# Nanobody design review: TnpV

The target was the TnpV protein from Eubacteriales, or possibly one domain of it.

Target sequence: MEKYDENENLKKEYYDESNGLWYKLKGDYYYPMIAVPKQEKISLGKYGRARLNYIKQHKKYLYTELMMTGTLNQHLAEIDKTANQIVNEIVCEMARKENVPIHYDGKMNQLEWVGLMNNYKNCAKEIIYSESIYY

Starting nanobody, numbered sequentially along the chain: QVQLVESGGGLVQAGGSLRLSCTASGYTFRILRRAWYRQAPGKERELVAAINRLGGIEYADSVKGRFTISRDNTKNTVSLQMDSLKPEDTAVYYCNARVFNPDKAGVSDFWGQGTQVTVSS

Predicted starting complex, target first:
Amino acid sequence: MEKYDENENLKKEYYDESNGLWYKLKGDYYYPMIAVPKQEKISLGKYGRARLNYIKQHKKYLYTELMMTGTLNQHLAEIDKTANQIVNEIVCEMARKENVPIHYDGKMNQLEWVGLMNNYKNCAKEIIYSESIYY
Amino acid sequence: QVQLVESGGGLVQAGGSLRLSCTASGYTFRILRRAWYRQAPGKERELVAAINRLGGIEYADSVKGRFTISRDNTKNTVSLQMDSLKPEDTAVYYCNARVFNPDKAGVSDFWGQGTQVTVSS
């Protein structure tokens, strides 16, 4: 019998092939060893927080699934990483089209350069929110 | 700037399955969203499924639970697995990419040539 060792004593742990779960003896009863995966703690940027707020309000099944699988923080971290990458790509493409250097090089007025780069960043942010985060 | 090539269409009996594939080339780093649309004779083109770069997925109500969109970023390929097909799914299916367009400071759509899916009774 899978629950008993060679000395007729109850095993502290056994595997039930019919359902694929390990069971652990606690007192007189076996309980399935179902661990809720531990979520990795991370610092969230603005895109991850915006995504979190969105899925909590509008994608409740997705939010619950991510919580139950312990992958919510990983998802939000990937959102932050990918959104920042896309924003940077868009900013670079806009600057390249207008012949604006992506790093200040002293050839134009510095306040003008900062203003242009801020405008490109704001445009990129609008795009990433409308096309990617709010889905 | 972005070229899209569809494959996988054809004739199938009701209840059957097909898998459509769409491979992107060109300035693929500008792609923000990949989608499948379909157009039946006499009807407007309608969204079937979409997936964005952040992994957000959208399905038309008529295909939820039967169709699955997925992507392979290493091959720049988006697939549509179509199960439990019905005669009403008969249409030309178009691959779509929504792309950042620096000339407009906005987005533009690119389309494949379309692939016919026919579901017989």

All structures and binding effects described here were predicted by computation, and none was measured.

## 1. N52D in CDR2

The N52D mutant was classified as affinity-reducing in the prediction. The parent's Asn52 lay against target Ser132 and hydrogen-bonded to its backbone. Asp52 stayed beside Ser132 but bonded to target Tyr135 instead. Aspartate lacks asparagine's amide hydrogen donor, and the lost backbone bond probably mattered more than the new contacts, which included a bond from binder Gly56 to Tyr135.

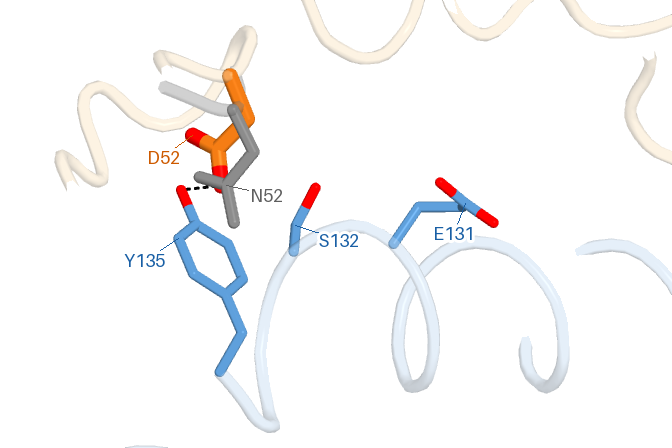
N52D near target Glu131, Ser132 and Tyr135, with the old side chain in gray, the new one in orange and target residues in blue. The close-ups each come from a single predicted structure, whose polar contacts are dashed; the text counts only contacts that most of the models share.

## 2. L32W in CDR1

Modelled with the target, the L32W variant appeared to be a much weaker binder. Leu32 had rested against target Glu131, whereas the tryptophan variant could not be docked reliably. The large indole may not have fitted, though there were no dependable contacts to confirm this.

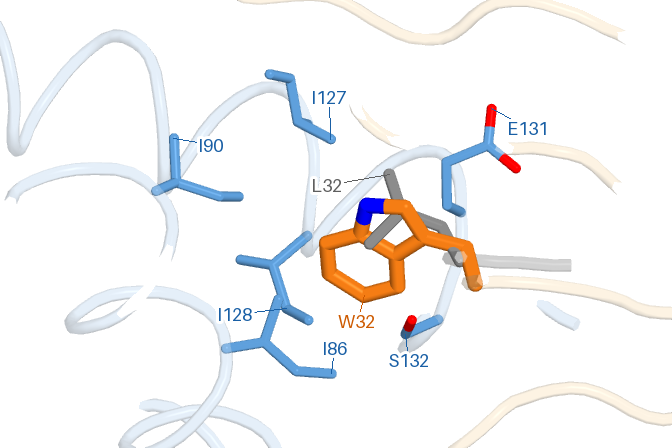
L32W among target Ile86, Ile90, Ile127 and Glu131.

## 3. R53P in CDR2

R53P was predicted to leave complex formation essentially unaffected. Arg53 had leaned on target Ile86 and formed a salt bridge with Glu89. Proline kept the Ile86 contact and added target Ser132. Meanwhile, binder Arg30 left target Glu93 and took over the bridge to Glu89, which may explain the tolerance. With no clear gain, Arg53 was retained.

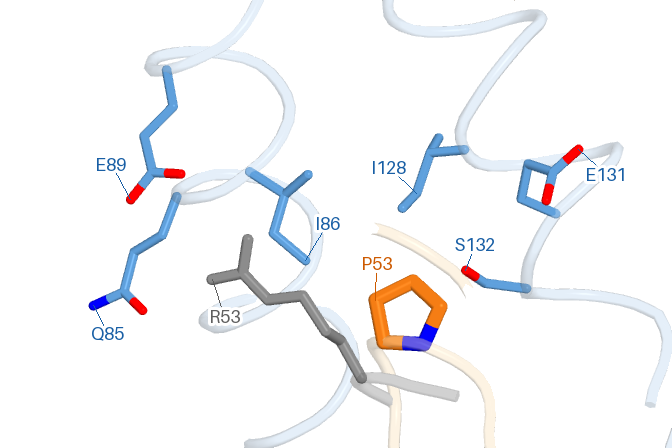
R53P beside target Ile86, Glu89 and Ser132.

## 4. L54I/R98Y in CDR2 and CDR3

L54I/R98Y yielded a binder expected to grip the target less firmly than the parent. Leu54 had nestled among target Ile79, Thr82, Ala83, Ser132 and Ile133, and isoleucine, which branches closer to the backbone, no longer reached Ala83. Tyr98 touched target Glu131 but could not reproduce the salt bridge made by Arg98. Either replacement could have caused the decline.

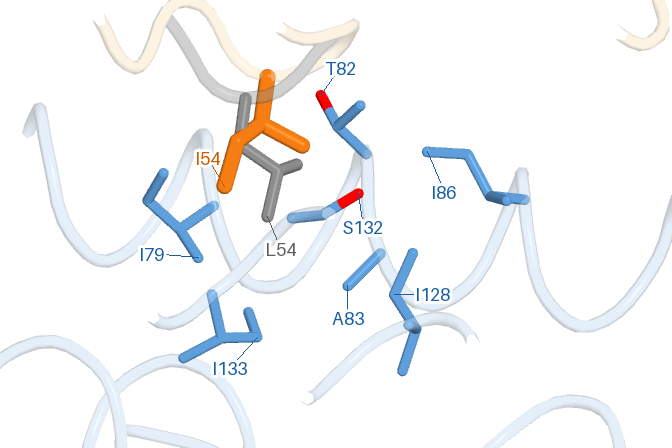
L54I surrounded by target Ile79, Thr82, Ala83, Ser132 and Ile133.

## 5. R30S in CDR1

The prediction placed R30S in the affinity-enhancing class. Arg30 had formed a salt bridge with target Glu93. Ser30 hydrogen-bonded to both Glu89 and Glu93, and its backbone also bonded to Glu93. Binder Pro102 gained a contact with target Lys97. A short hydroxyl side chain seemed to suit this acidic stretch of helix better than a long, flexible cation. R30S was carried forward as the new parent.

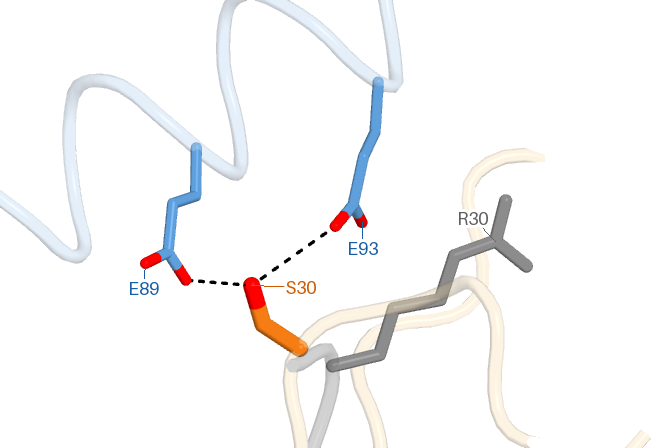
R30S facing target Glu89 and Glu93.

## 6. F100N in CDR3

In the modelled complex, F100N seemed to bind about as well as the parent. Phe100 had covered target Ile90, Glu93, Met94 and Ile127. Asparagine kept only Ile90 as a packing partner but hydrogen-bonded to Glu93, while binder Pro102 picked up contacts with Glu93 and Met94. These gains may have offset the missing ring. The parent kept Phe100.

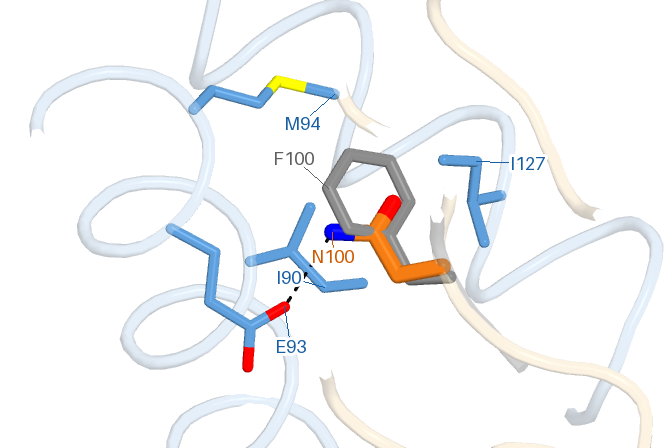
F100N next to target Ile90, Glu93, Met94 and Ile127.

## 7. L32Y/L54V in CDR1 and CDR2

By the prediction, L32Y/L54V strongly disfavored complex formation. Tyr32 met target Ile86 and Ile90 in place of Glu131. The shorter Val54 reached target Tyr135 but gave up Ala83, Ile128 and Ile133, all touched by leucine in this parent. Binder Asn52 also shifted its bond from the target backbone at Ser132 to that at Glu131. This suggested a displaced interface, with neither replacement identifiable as the cause.

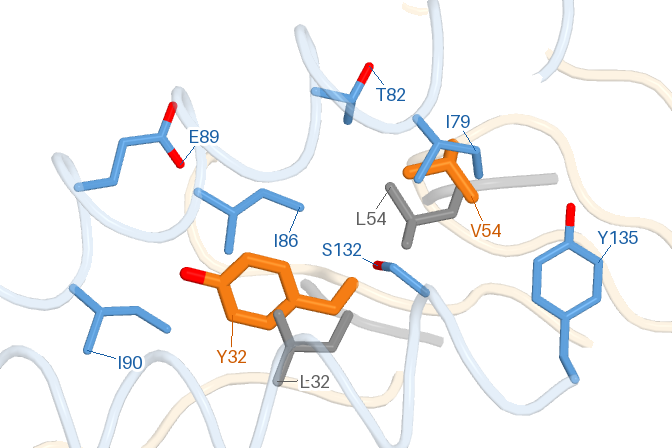
L32Y/L54V with target Ile79, Thr82, Ile86, Ile90, Ser132 and Tyr135.

## 8. L54K in CDR2

L54K gave a binder with a far looser predicted hold on the target. Leu54 had occupied a largely nonpolar pocket lined by target Ile79, Ala83, Ile128 and Ile133, and with lysine no trustworthy binding arrangement emerged. Burying a charge among such side chains is costly, which was the likely explanation.

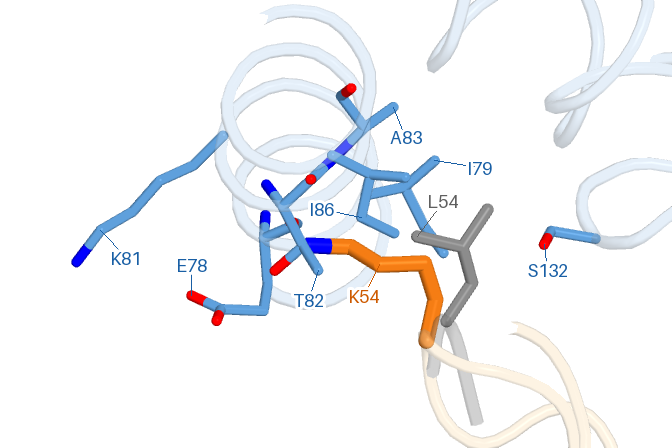
L54K, laid onto the parent's pose, near target Ile79, Thr82, Ala83 and Ser132.

## 9. L54F/F100D in CDR2 and CDR3

The L54F/F100D mutant was computed to be sharply affinity-reducing. Both original residues had made broad nonpolar contacts, and the variant's placement on the target was uncertain. Phe54 may have crowded its pocket, and Asp100 would have brought negative charge close to target Glu93. The two effects could not be separated.

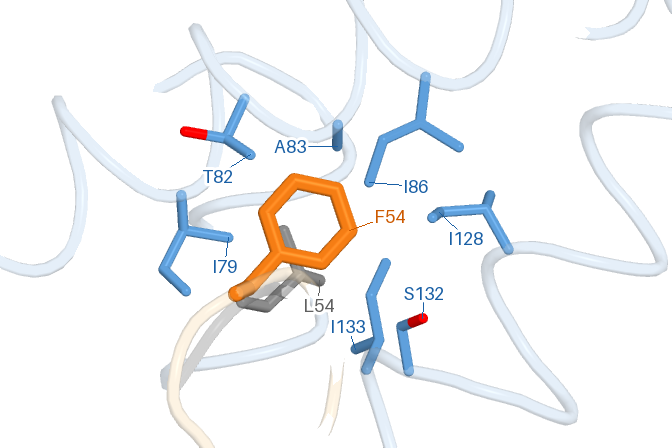
L54F, laid onto the parent's pose, among target Ile79, Thr82, Ala83, Ile128 and Ile133.

## 10. S30A in CDR1

The S30A variant came out of modelling as an apparently weaker binder. Ser30 had bonded to target Glu89 and Glu93, but Ala30 made no lasting contact, and a new bond from binder Tyr27 to Glu93 did not make up the difference. Since alanine is serine without the hydroxyl, the benefit in step 5 probably involved hydrogen bonding rather than small size alone.

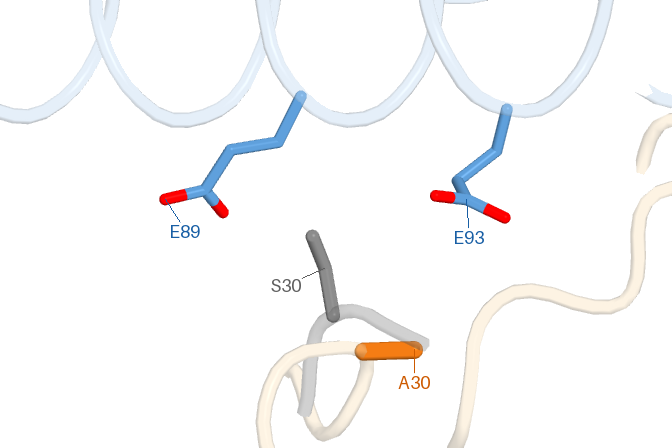
S30A opposite target Glu89 and Glu93.

## 11. F100Y in CDR3

F100Y was expected to disfavor complex formation. Tyrosine touched the same target residues as phenylalanine, namely Ile90, Glu93, Met94 and Ile127, so the contacts did not explain the result. Its hydroxyl may have been partly buried without a partner, unlike the tolerated Asn100, which had found a hydrogen bond.

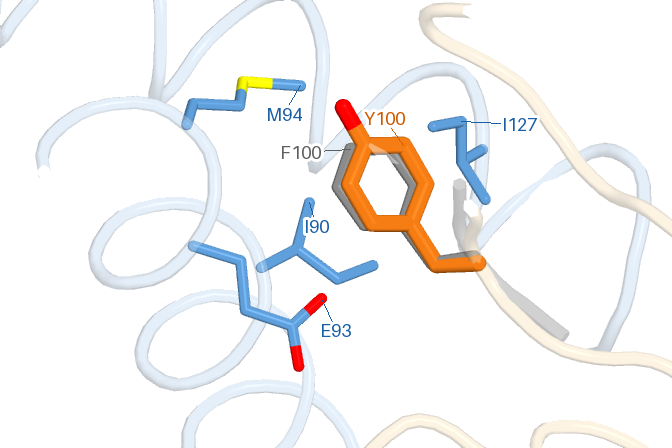
F100Y against target Ile90, Glu93, Met94 and Ile127.

## 12. R98K/F100I in CDR3

R98K/F100I produced a binder predicted to grip much less firmly than the parent. Although it kept the positive charge, Lys98 only grazed target Glu131, where the longer arginine had formed a salt bridge. Ile100 retained just target Ile90, without the compensating bond seen for asparagine. Both sites lost contact, and their separate contributions remained unknown.

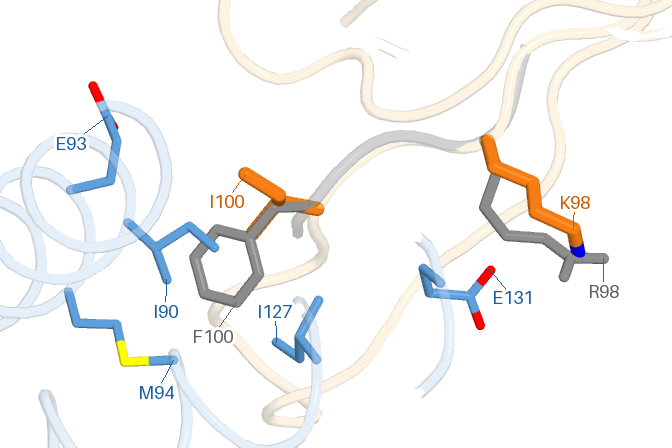
R98K/F100I alongside target Ile90, Glu93, Met94, Ile127 and Glu131.

## 13. L32T/G56R in CDR1 and CDR2

Computation classed L32T/G56R as strongly affinity-reducing. In the parent, Leu32 met target Glu131, and Gly56 lay at the fringe of target Arg51 and Tyr135. The variant settled into no credible complex. Threonine offered less nonpolar surface than leucine, and Arg56 might have been repelled by Arg51, but neither idea was tested alone.

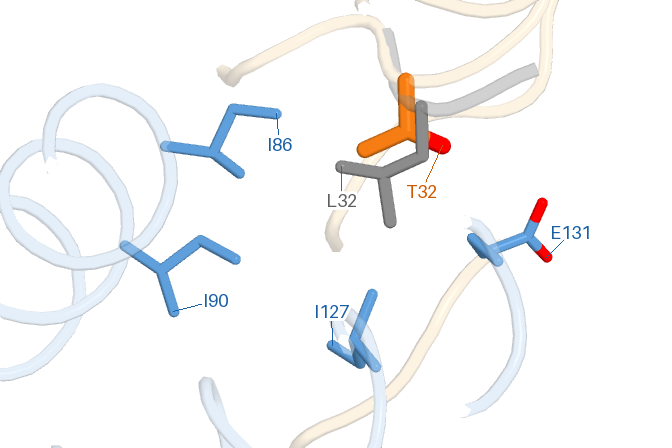
L32T near target Ile86, Ile90, Ile127 and Glu131.

## 14. P102L in CDR3

When modelled on the target, P102L looked like a much weaker binder. Pro102 had touched target Lys97, and leucine extended that contact to Glu93 and Met94. Binder Ser30 lost a hydrogen bond to Glu93, while binder Tyr27 gained one. These changes hardly accounted for so large a drop. Proline restricts the backbone, so its main role may have been to hold CDR3 in shape.

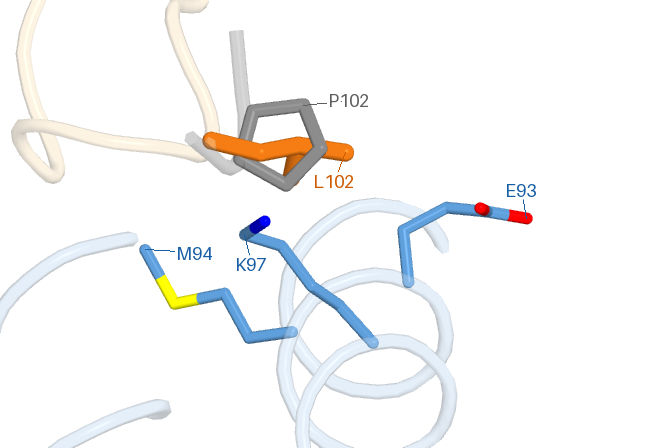
P102L beside target Glu93, Met94 and Lys97.

## 15. N52Y/D103Q in CDR2 and CDR3

N52Y/D103Q likely disfavored complex formation, according to the prediction. Tyr52 lay against target Glu131 and Tyr135 but lost asparagine's bond to the Ser132 backbone. Gln103 still touched target Lys97, though without aspartate's complementary charge. The missing backbone bond echoed step 1, but the glutamine could also have contributed.

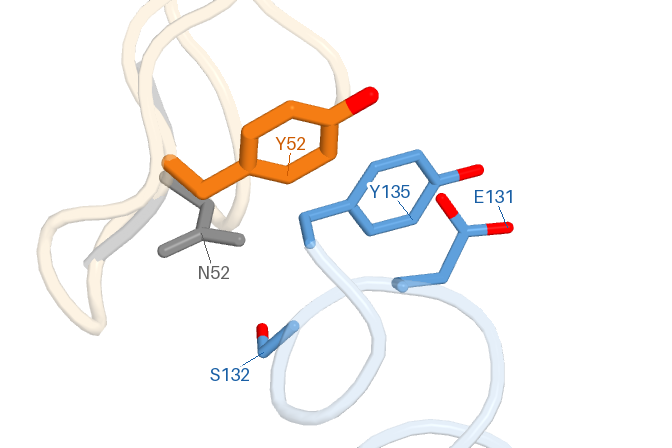
N52Y with target Glu131, Ser132 and Tyr135.

## 16. G56L/E58K in CDR2

G56L/E58K yielded a binder expected to hold the target more firmly than the parent. Where glycine had made only marginal contact, Leu56 settled against target Arg51, Ile79 and Tyr135. Lys58 touched Tyr135 as glutamate had, and binder Asn52 now met that ring too. The gain came despite Ser30 losing a bond to target Glu93 and Leu32 leaving target Glu131. The added packing was a plausible cause, though the charge reversal at position 58 may also have helped. Both replacements were kept.

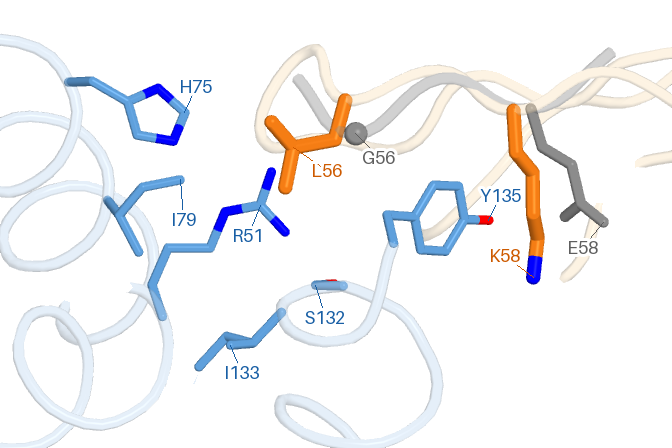
G56L/E58K around target Arg51, Ile79 and Tyr135.

## The resulting design

The best design overall carried R30S/G56L/E58K. It was predicted to bind far better than the starting nanobody, and its interface was modelled with confidence.

Final sequence: QVQLVESGGGLVQAGGSLRLSCTASGYTFSILRRAWYRQAPGKERELVAAINRLGLIKYADSVKGRFTISRDNTKNTVSLQMDSLKPEDTAVYYCNARVFNPDKAGVSDFWGQGTQVTVSS

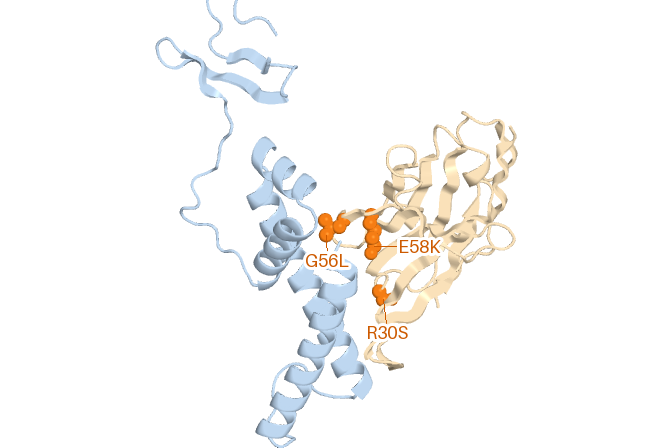
The final complex, with the target in pale blue, the binder in pale orange and the side chains that differ from the start as orange spheres.

## What the target wants from a binder

In CDR2, the predictions favored leucine at position 54, in the pocket formed by target Ile79, Thr82, Ala83, Ser132 and Ile133. Lysine there was heavily penalized, and isoleucine, valine and phenylalanine each appeared only in pairs that fared worse. They also favored Asn52, bonded to the target's Ser132 backbone, and Leu56 with Lys58 around target Tyr135. Binder Arg53 bridged to target Glu89 but could give way to proline, at least while Arg30 was available to take over.

In CDR3, the favored arrangement had Arg98 paired with target Glu131, Phe100 over target Ile90, Met94 and Ile127, and Pro102 and Asp103 at target Lys97. Asp103 formed a salt bridge there in the final model, and binder Val107 added contact with Glu131. Position 100 accepted asparagine but suffered with tyrosine.

In CDR1, the predictions preferred serine to arginine or alanine at position 30, near target Glu89 and Glu93. They also supported keeping Leu32, since every variant that replaced it fared far worse. Neither residue was prominent in the final interface, so a sparse contact pattern did not mean a position was free to change.

The predictions argued most clearly against charge in the Leu54 pocket, tryptophan at position 32, leucine in place of Pro102 and replacements that broke the Asn52 backbone bond.